Client: My target is a bacterial RelE/ParE-like toxin from a toxin-antitoxin system: MNVLKSKWFNKWSKKSKITDDSLMSAVENFDLSSVVDLGAGLYKLRIPRPKQGKSGGFRTLIIYSKNDLALFILGFAKNEKDNISTADLTDLKKQAKHILSFSKEQVDNLVNNGTFIKVEKKNEKRKTKQ

My starting binder is a nanobody: QVQLVETGGGLVQAGGSLRLSCVASGGTDSILTIGWFRQAPGKERDFVAGIYVLIDIPYYQDSVKGRFTISRDNAKNTVYLQMNSLKPEDTAVYYCKAALLRALDPNGPYDVWGRGTLVTVSS

The predicted pose of the binder on its target:
Amino acid sequence: MNVLKSKWFNKWSKKSKITDDSLMSAVENFDLSSVVDLGAGLYKLRIPRPKQGKSGGFRTLIIYSKNDLALFILGFAKNEKDNISTADLTDLKKQAKHILSFSKEQVDNLVNNGTFIKVEKKNEKRKTKQ
Amino acid sequence: QVQLVETGGGLVQAGGSLRLSCVASGGTDSILTIGWFRQAPGKERDFVAGIYVLIDIPYYQDSVKGRFTISRDNAKNTVYLQMNSLKPEDTAVYYCKAALLRALDPNGPYDVWGRGTLVTVSS
């Protein structure tokens, strides 16, 4: 299964100091996670903060299909409301349906051209650099 | 506040090409979609082409598929509409439009429109 970030999310997650390990862990535990199903393969998912004892985690939107694709598309800052209007939700569902209709080859092409960015575990990055 | 400025409109003969530009400024990180609508005289404003910004993927009205291409230059905060094989039916004022994610307003997306640029396709 491909675990990916959009360019928007990649920029936002770097600014928010969210690690790829945290993103991968959230996807690996997706079935056990408290997620909100928004429809059409779109889910609201919480990413725990690095320091414990603080309330809340980062809230994210993910396009998810089990054994196929996990694509992080949007994140909310600590003090942002994550209320998604009906019109926003309609647009986001159109995007989710569109992406989930892609073949494996189409998704691979988007990764290869940099449109989507892979989420990689820290230990896997060290192995590939050597 | 997001502002949109279109350029590149003009007069062109049928079969010709034009490239429209839309420069976005002010708070562009909140944009969910950006794209082009057009309005012919006496008609409603119709969708032409757009980009789903969060996933960086274009989408098109059926009537322009294969003739029009939308693209984006993030470094310049500019969206382009390359219009090829133009027909007299493409004559319209072309508007750049952005739909914004609202943080504090439950009434739906906040839309921002440009001033428009006139495209005239002569037969």
């Amino acid at each position: 299964m491909n675990v990916l970030k959009s360019k928007w999310f990649n920029k936002w997650s770097k600014k928010s100091k969210i690690t790829d390990d945290s993103l991968m862990s959230a996807v690996e535990n997706f079935d056990l996670s408290s997620v909100v199903d928004l429809g059409a393969g779109l889910y609201k998912l919480r990413i725990p903060r690095p320091k414990q004892g603080k309330s809340g985690g980062f809230r994210t939107l993910i396009i998810y299909s089990k054994n196929d694709l996990a694509l992080f598309i949007l994140g909310f800052a600590k003090n942002e409301k994550d209320n998604i209007s009906t019109a926003d939700l309609t647009d986001l569902k159109k995007q989710a349906k569109h992406i989930l209709s892609f073949s494996k080859e189409q998704v691979d092409n988007l990764v290869n051209n940099g449109t989507f960015i892979k989420v990689e575990k820290k230990n896997e990055k060290r192995k590939t650099k050597q | 506040q997001v502002q949109l400025v279109e350029t590149g409109g003009g007069l062109v003969q049928a079969g010709g090409s034009l490239r429209l530009s839309c420069v976005a400024s002010g708070g562009t990180d909140s944009i969910l979609t950006i794209g082009w609508f057009r309005q012919a005289p006496g008609k409603e404003r119709d969708f032409v082409a757009g980009i789903y910004v969060l996933i960086d993927i274009p989408y098109y009205q059926d009537s322009v598929k294969g003739r029009f291409t939308i693209s984006r230059d993030n470094a310049k905060n500019t969206v382009y509409l390359q219009m090829n094989s133009l027909k007299p039916e493409d004559t319209a004022v072309y508007y750049c439009k952005a739909a914004l994610l609202r943080a504090l307003d439950p009434n739906g997306p906040y839309d921002v429109w440009g001033r428009g640029t006139l495209v005239t396709v002569s037969s």

Where do they meet?

Consultant: Largely at the binder's CDR2. Numbering each chain sequentially, without an antibody scheme, binder Leu54, Ile55 and Ile57 cover a mostly hydrophobic target surface that includes Trp8, Ile73, Leu74, Ile99 and Phe102. CDR1 and CDR3 both reach the target's acidic Asp88. All structures and outcomes here come from comparing computed models of the interface, not from measurement.

Client: Is the binder worse after p.Asp29Ser?

Consultant: No, it is predicted to bind about the same, so the working design stays. In CDR1, Asp29 makes a salt bridge to target Lys11 and a backbone hydrogen bond to Trp8. Serine only grazes Trp8, while binder Leu32 gains contact with target Asp91. The lost bonds seem dispensable or compensated.

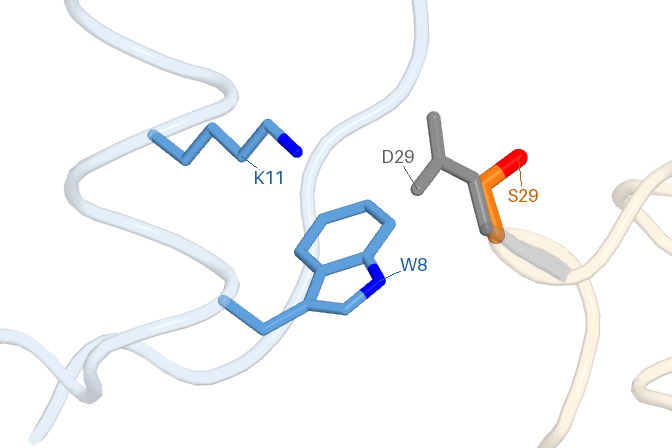
The p.Asp29Ser substitution, with the old side chain gray, the new one orange, and target Trp8 and Lys11 blue. These views use one predicted model apiece and draw its polar contacts as dashes; only those that persist from model to model count as bonds in the text.

Client: How would you classify p.Ile55Arg: affinity-enhancing, affinity-reducing or neutral?

Consultant: Strongly affinity-reducing, by prediction. Binder Ile55 rests against target Gln95 and Ile99, and with arginine the binder has no reliable placement. A long, charged side chain probably suits this greasy surface poorly.

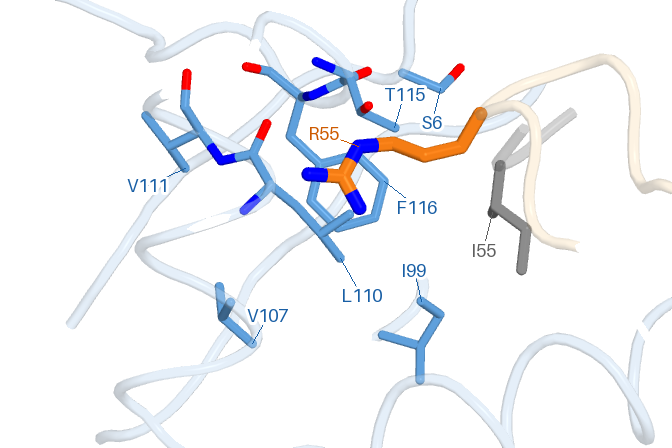
The p.Ile55Arg variant laid onto the earlier pose, near target Ile99, Leu110 and Phe116.

Client: Is p.Asp29Thr/p.Leu54Ile/p.Ile55Thr/p.Pro109Tyr a stronger binder?

Consultant: No, it is modelled as far weaker, with no trustworthy complex. Binder Leu54 normally nestles against target Trp8, Ile73 and Leu74 and makes a backbone hydrogen bond to Ser6. Moving its branch point while making position 55 more polar may spoil the fit, but no substitution is isolated.

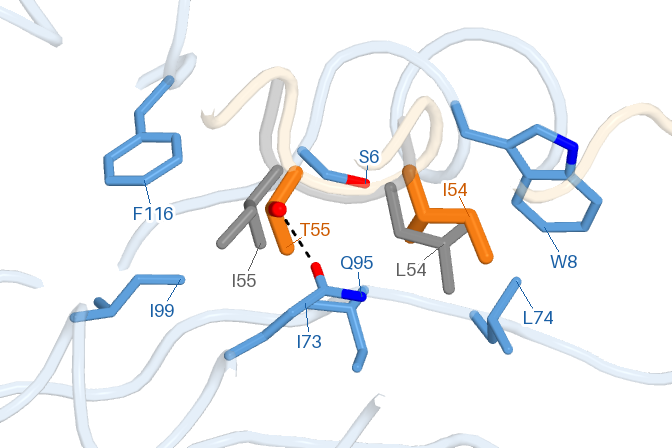
The p.Leu54Ile/p.Ile55Thr substitutions beside target Trp8, Ile73, Leu74 and Ile99.

Client: Hypothetically, would p.Pro58Glu make binding worse or better?

Consultant: Neither, in the prediction, and it is not kept. Pro58 in CDR2 only brushes target His98, and glutamate finds no lasting partner, although binder Leu32 picks up target Asp91. The position looks peripheral enough to accept a charge.

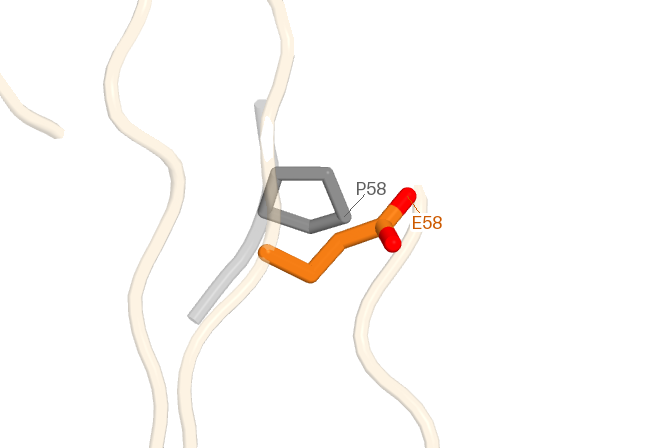
The p.Pro58Glu substitution, with no target residue close enough to draw.

Client: Does p.Leu54Ile/p.Ile57Phe/p.Pro58Ile/p.Ala103Pro do anything to binding?

Consultant: Yes, it greatly weakens predicted binding. Binder Ile57 ordinarily lies against target Ile99 and Phe102. A bulky ring there, a reshaped position 54 or a proline constraining CDR3 could each interfere, but the variant's placement is too uncertain to tell.

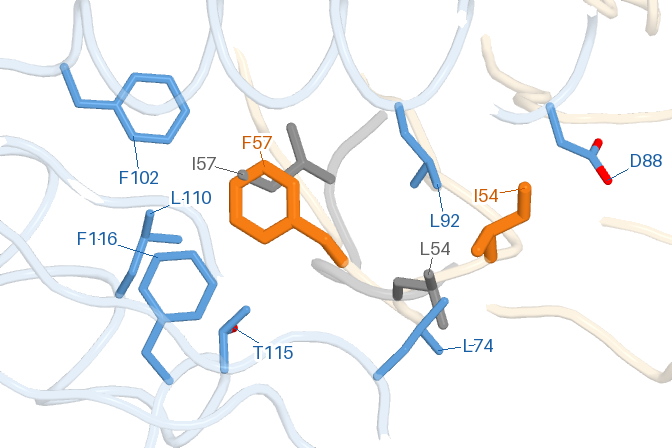
The p.Leu54Ile/p.Ile57Phe substitutions with target Leu74, Leu92, Phe102 and Phe116.

Client: Can p.Tyr52Thr/p.Ile55Glu/p.Pro58Phe/p.Leu100Lys be regarded as beneficial?

Consultant: No, it is computed to be highly detrimental, leaving no dependable binding mode. Binder Tyr52 lies along target Lys94 and Gln95. Threonine offers less surface, and glutamate at binder position 55 would bring charge near target Ile99. Either might contribute.

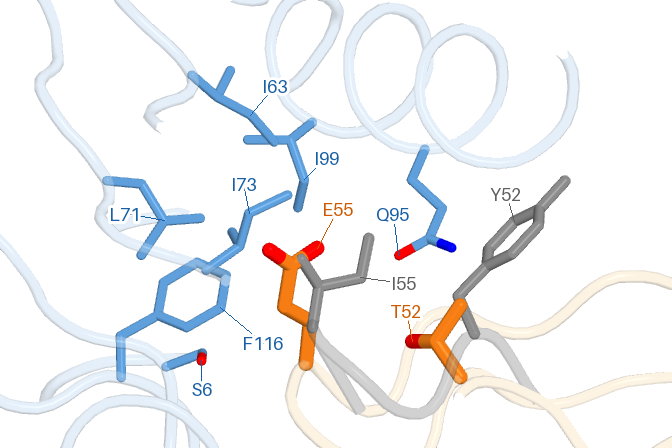
The p.Tyr52Thr/p.Ile55Glu substitutions laid onto the earlier pose, near target Ile73, Gln95 and Ile99.

Client: Is the binder worse after p.Leu54Thr/p.Ile55Met/p.Pro58His/p.Leu101Asn?

Consultant: Yes, it is expected to bind far worse, and no convincing complex emerges. Binder Leu54 and CDR3's Leu101 both cover target Leu74. Making both smaller and polar plausibly strips away that hydrophobic cover, though the other substitutions may matter too.

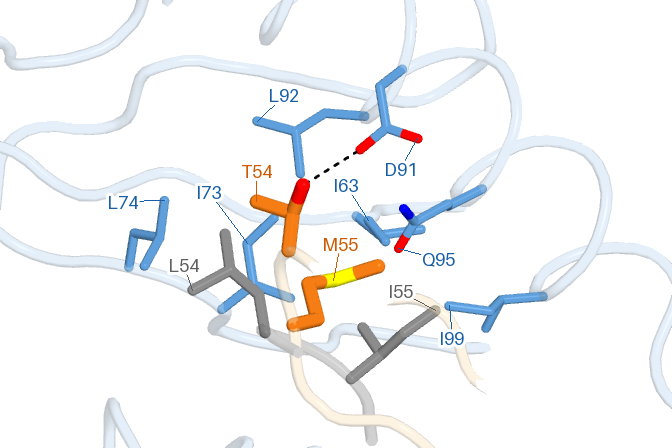
The p.Leu54Thr/p.Ile55Met substitutions among target Ile73, Leu74, Gln95 and Ile99.

Client: How does p.Asp29Glu/p.Tyr52Ala/p.Ile55Lys/p.Ile57Leu classify?

Consultant: As sharply affinity-reducing in the model, which cannot place it reliably. The binder loses its ring at 52 and acquires a charge at 55, where isoleucine meets target Ile99. Both are plausible causes, but cannot be separated from the rest.

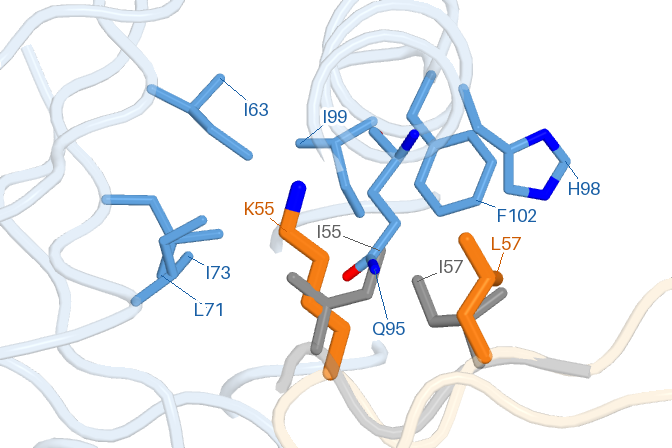
The p.Ile55Lys/p.Ile57Leu substitutions laid onto the earlier pose, near target Gln95, Ile99 and Phe102.

Client: Does p.Asp29Glu/p.Tyr52Asn/p.Ile55Val/p.Pro109Val bind more strongly?

Consultant: No, it is predicted to be much weaker, with its position on the target unresolved. Valine keeps binder position 55 hydrophobic, but shortening it and Tyr52 together may leave too little packing around target Gln95.

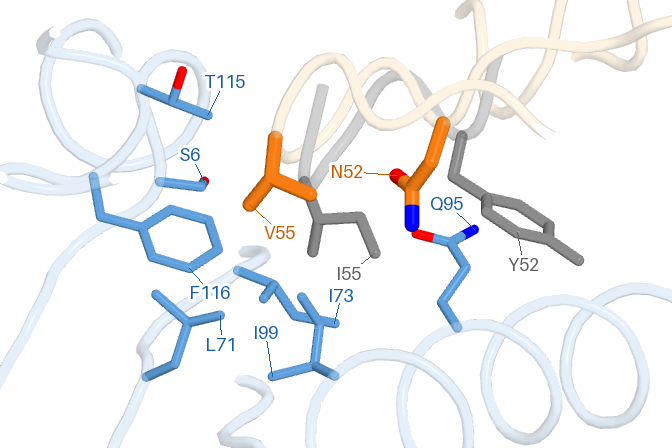
The p.Tyr52Asn/p.Ile55Val substitutions laid onto the earlier pose, near target Gln95, Ile99 and Phe116.

Client: Would p.Ala103Leu make binding worse or better?

Consultant: Far better, by prediction, and it enters the working design. Ala103 in CDR3 hardly reaches target Lys81, whereas leucine packs against target Phe76 and makes a backbone hydrogen bond to Asp88. Binder Leu32 also gains packing with target Asp91 and a backbone hydrogen bond to Gln95. The larger side chain probably covers aromatic surface that alanine cannot reach, helping the neighbouring loop settle too.

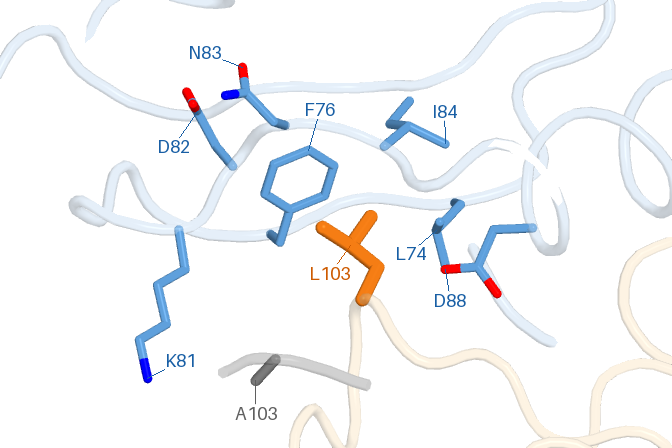
The p.Ala103Leu substitution beside target Phe76, Lys81 and Asp88.

Client: Does adding p.Ala99Thr/p.Arg102Lys/p.Asn107Asp/p.Tyr110Arg do anything at all?

Consultant: Yes, it strengthens predicted binding, and all four CDR3 substitutions carry forward. Binder Tyr110 simply leans on target Ala87. Arginine keeps that contact, hydrogen-bonds to the Ala87 backbone and forms salt bridges with target Asp88 and Asp91.

Binder Lys102 retains a backbone hydrogen bond to target Asp88 but loses the packing there. Binder position 99 still skims target Asp91, 107 stays unengaged, and Leu101 gains target Leu92. Matching positive charge to the acidic helix is the likeliest explanation, though Arg110 is not tested alone.

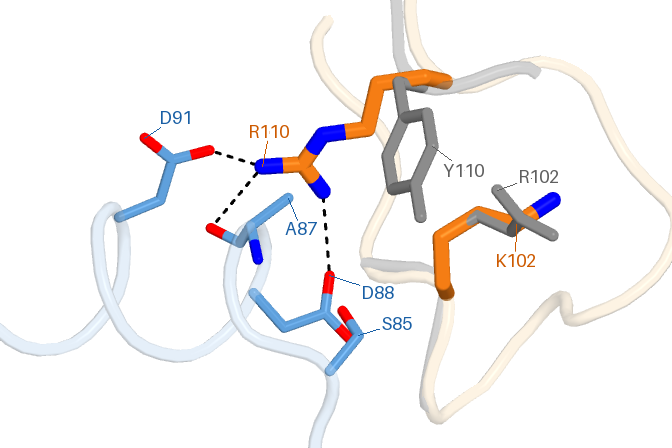
The p.Arg102Lys/p.Tyr110Arg substitutions with target Ala87, Asp88 and Asp91.

Client: Can p.Ile57Val be considered beneficial?

Consultant: No, it is modelled as very detrimental. In the working design, Ile57 now touches target His98, Phe102 and Leu110. Valine, one carbon smaller, misses Leu110. Binder Leu54 also loses target Ile73, although Ile55 gains target Ile99. This patch appears to need reach as well as hydrophobicity.

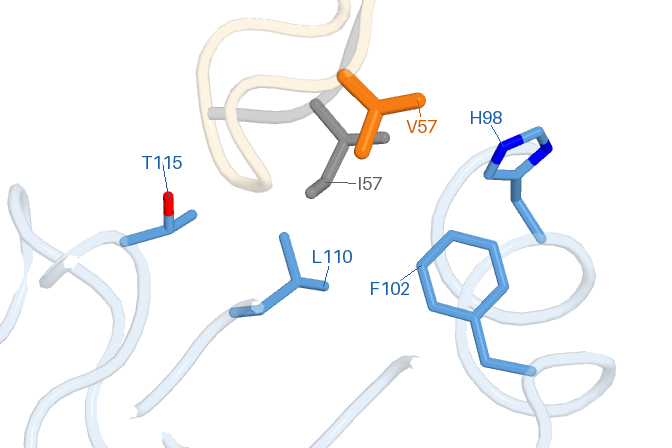
The p.Ile57Val substitution beside target His98, Phe102 and Leu110.

Client: Is p.Asp29Ser/p.Tyr52Gly/p.Ile57Val/p.Asp105Asn worse than the working design?

Consultant: Yes, its computed binding is far worse. Binder Tyr52 spans target Lys94, Gln95 and His98, while glycine scarcely meets Gln95. Binder Val57 trades target His98 and Leu110 for Ile99, and binder Leu32 loses its hydrogen bond. Since the valine is damaging alone, the glycine's share is unclear.

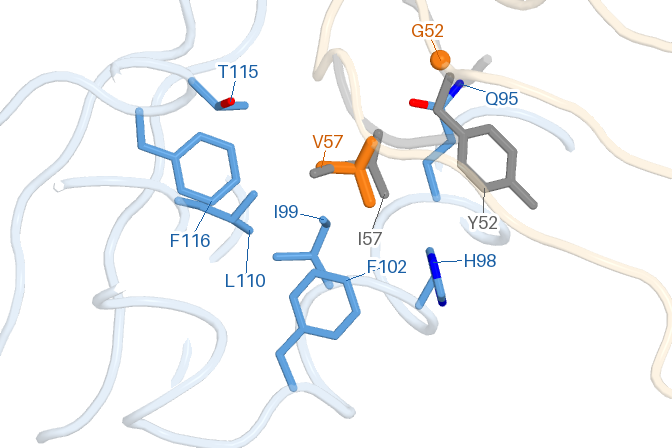
The p.Tyr52Gly/p.Ile57Val substitutions with target Gln95, His98, Ile99 and Phe102.

Client: Is p.Tyr59Gly affinity-enhancing, affinity-reducing or neutral?

Consultant: Heavily affinity-reducing, by prediction. Tyr59 in CDR2 makes only glancing contact with target His98, and losing that hardly explains the drop. However, binder Tyr52 also loses target Lys94, and binder Leu32 its bond to target Gln95. A flexible glycine may leave the binding loops less well supported.

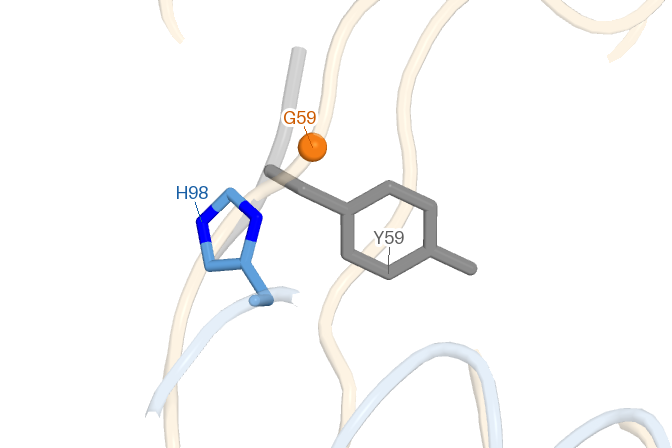
The p.Tyr59Gly substitution near target His98.

Client: Is p.Leu32Phe/p.Leu54Met/p.Ile55Tyr/p.Ile57Thr a stronger binder?

Consultant: No, it is expected to be far weaker, and no credible arrangement forms. The working design's Leu32 sits against target Asp91, and its Ile55 against target Gln95 and Phe116. Rings may crowd those spots, while threonine at binder position 57 offers less hydrophobic surface. The individual effects are unknown.

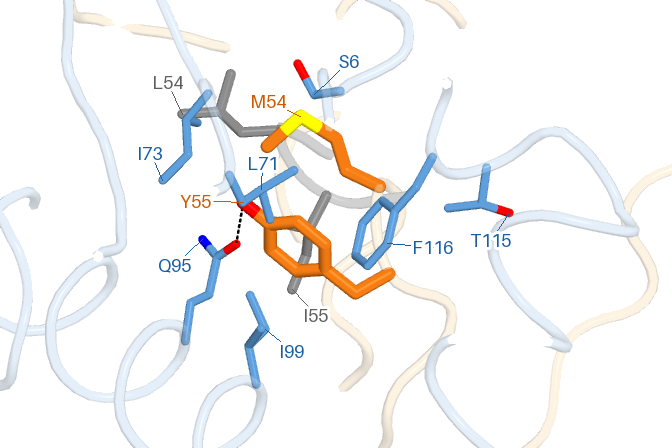
The p.Leu54Met/p.Ile55Tyr substitutions among target Ile73, Gln95, Ile99 and Phe116.

Client: Hypothetically, would p.Leu101Arg make it worse or better?

Consultant: Much worse, in the model. Binder Leu101 fits against target Leu74, Asp88 and Leu92, whereas arginine merely skims the first two. Binder Leu54 loses target Ile73 and binder Leu104 loses target Trp8, despite some new CDR2 packing. Even with an aspartate nearby, this spot seems to call for a nonpolar side chain.

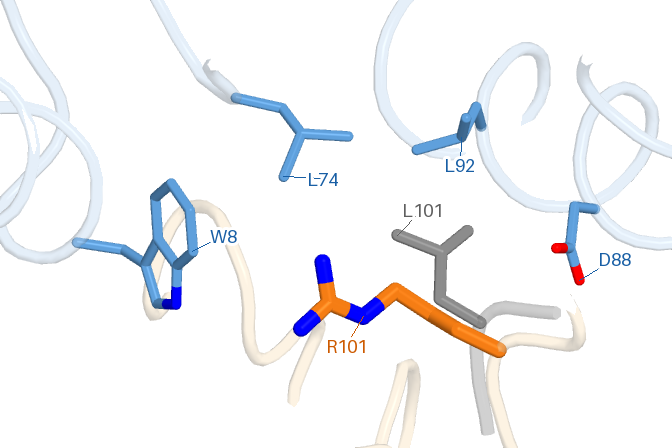
The p.Leu101Arg substitution with target Trp8, Leu74, Asp88 and Leu92.

Client: Does p.Leu54Met/p.Ile55Phe/p.Leu101Phe/p.Leu104Tyr affect binding?

Consultant: Yes, it severely weakens predicted binding. Binder Phe55 adds target Leu71 and Ile99, Phe101 trades target Asp88 for Trp8, and Tyr104 stays on that tryptophan. But binder Met54 loses target Leu74 and the backbone bond to Ser6. Binder Leu32 leaves target Asp91 and Gln95 for Trp8, and binder Asp56 loses its salt bridge to target Lys7, though Asp29 regains its own. The extra bulk may shift the loops out of register.

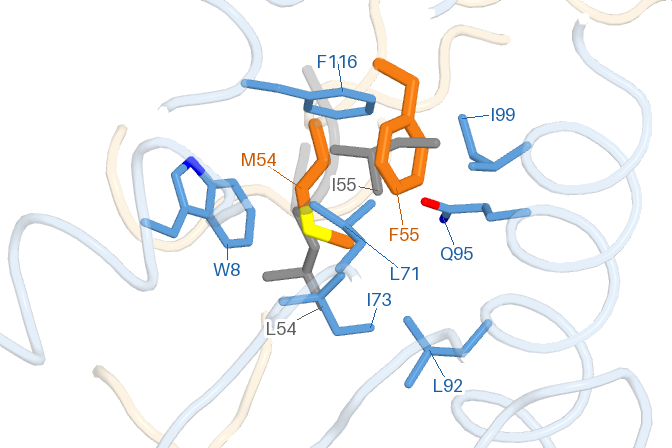
The p.Leu54Met/p.Ile55Phe substitutions beside target Trp8, Leu71, Ile73 and Ile99.

Client: Which design comes out best overall?

Consultant: The one carrying p.Ala99Thr/p.Arg102Lys/p.Ala103Leu/p.Asn107Asp/p.Tyr110Arg. It is predicted to bind far better than the start, with a confidently modelled interface. Its sequence is: QVQLVETGGGLVQAGGSLRLSCVASGGTDSILTIGWFRQAPGKERDFVAGIYVLIDIPYYQDSVKGRFTISRDNAKNTVYLQMNSLKPEDTAVYYCKATLLKLLDPDGPRDVWGRGTLVTVSS

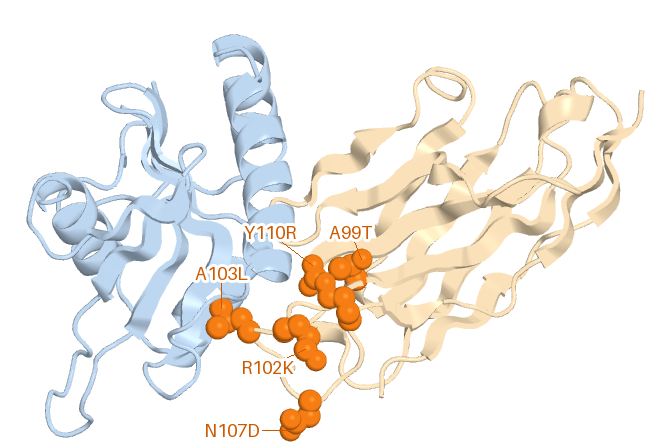
The final complex, with the target pale blue, the binder pale orange and side chains that differ from the start as orange spheres.

Client: So what does this target want from a binder?

Consultant: The predictions favor closely fitted aliphatic side chains with complementary charges around them. In CDR2, that means Leu54 against target Trp8, Ile73 and Leu74, Ile55 against target Gln95 and Phe116, and Ile57 reaching target Phe102 and Leu110. Binder Tyr52 and Leu32 lie along the helix bearing target Gln95, and binder Asp56 pairs with target Lys7.

In CDR3, they favor Leu101 against target Leu74 and Leu92, and Leu103 against target Phe76, the clearest single gain. Binder Arg110 suits target Asp88 and Asp91, though its benefit appears only within a group.

They argue against arginine at binder position 55 or 101, shortening Ile57 and replacing Tyr59 with glycine. Every combination that alters Tyr52, Leu54 or Ile55 also fares badly, even when it adds hydrophobic bulk. Serine at 29 and glutamate at 58 are tolerated without gain. Overall, the predictions favor preserving the CDR2 core and extending the interface through CDR3.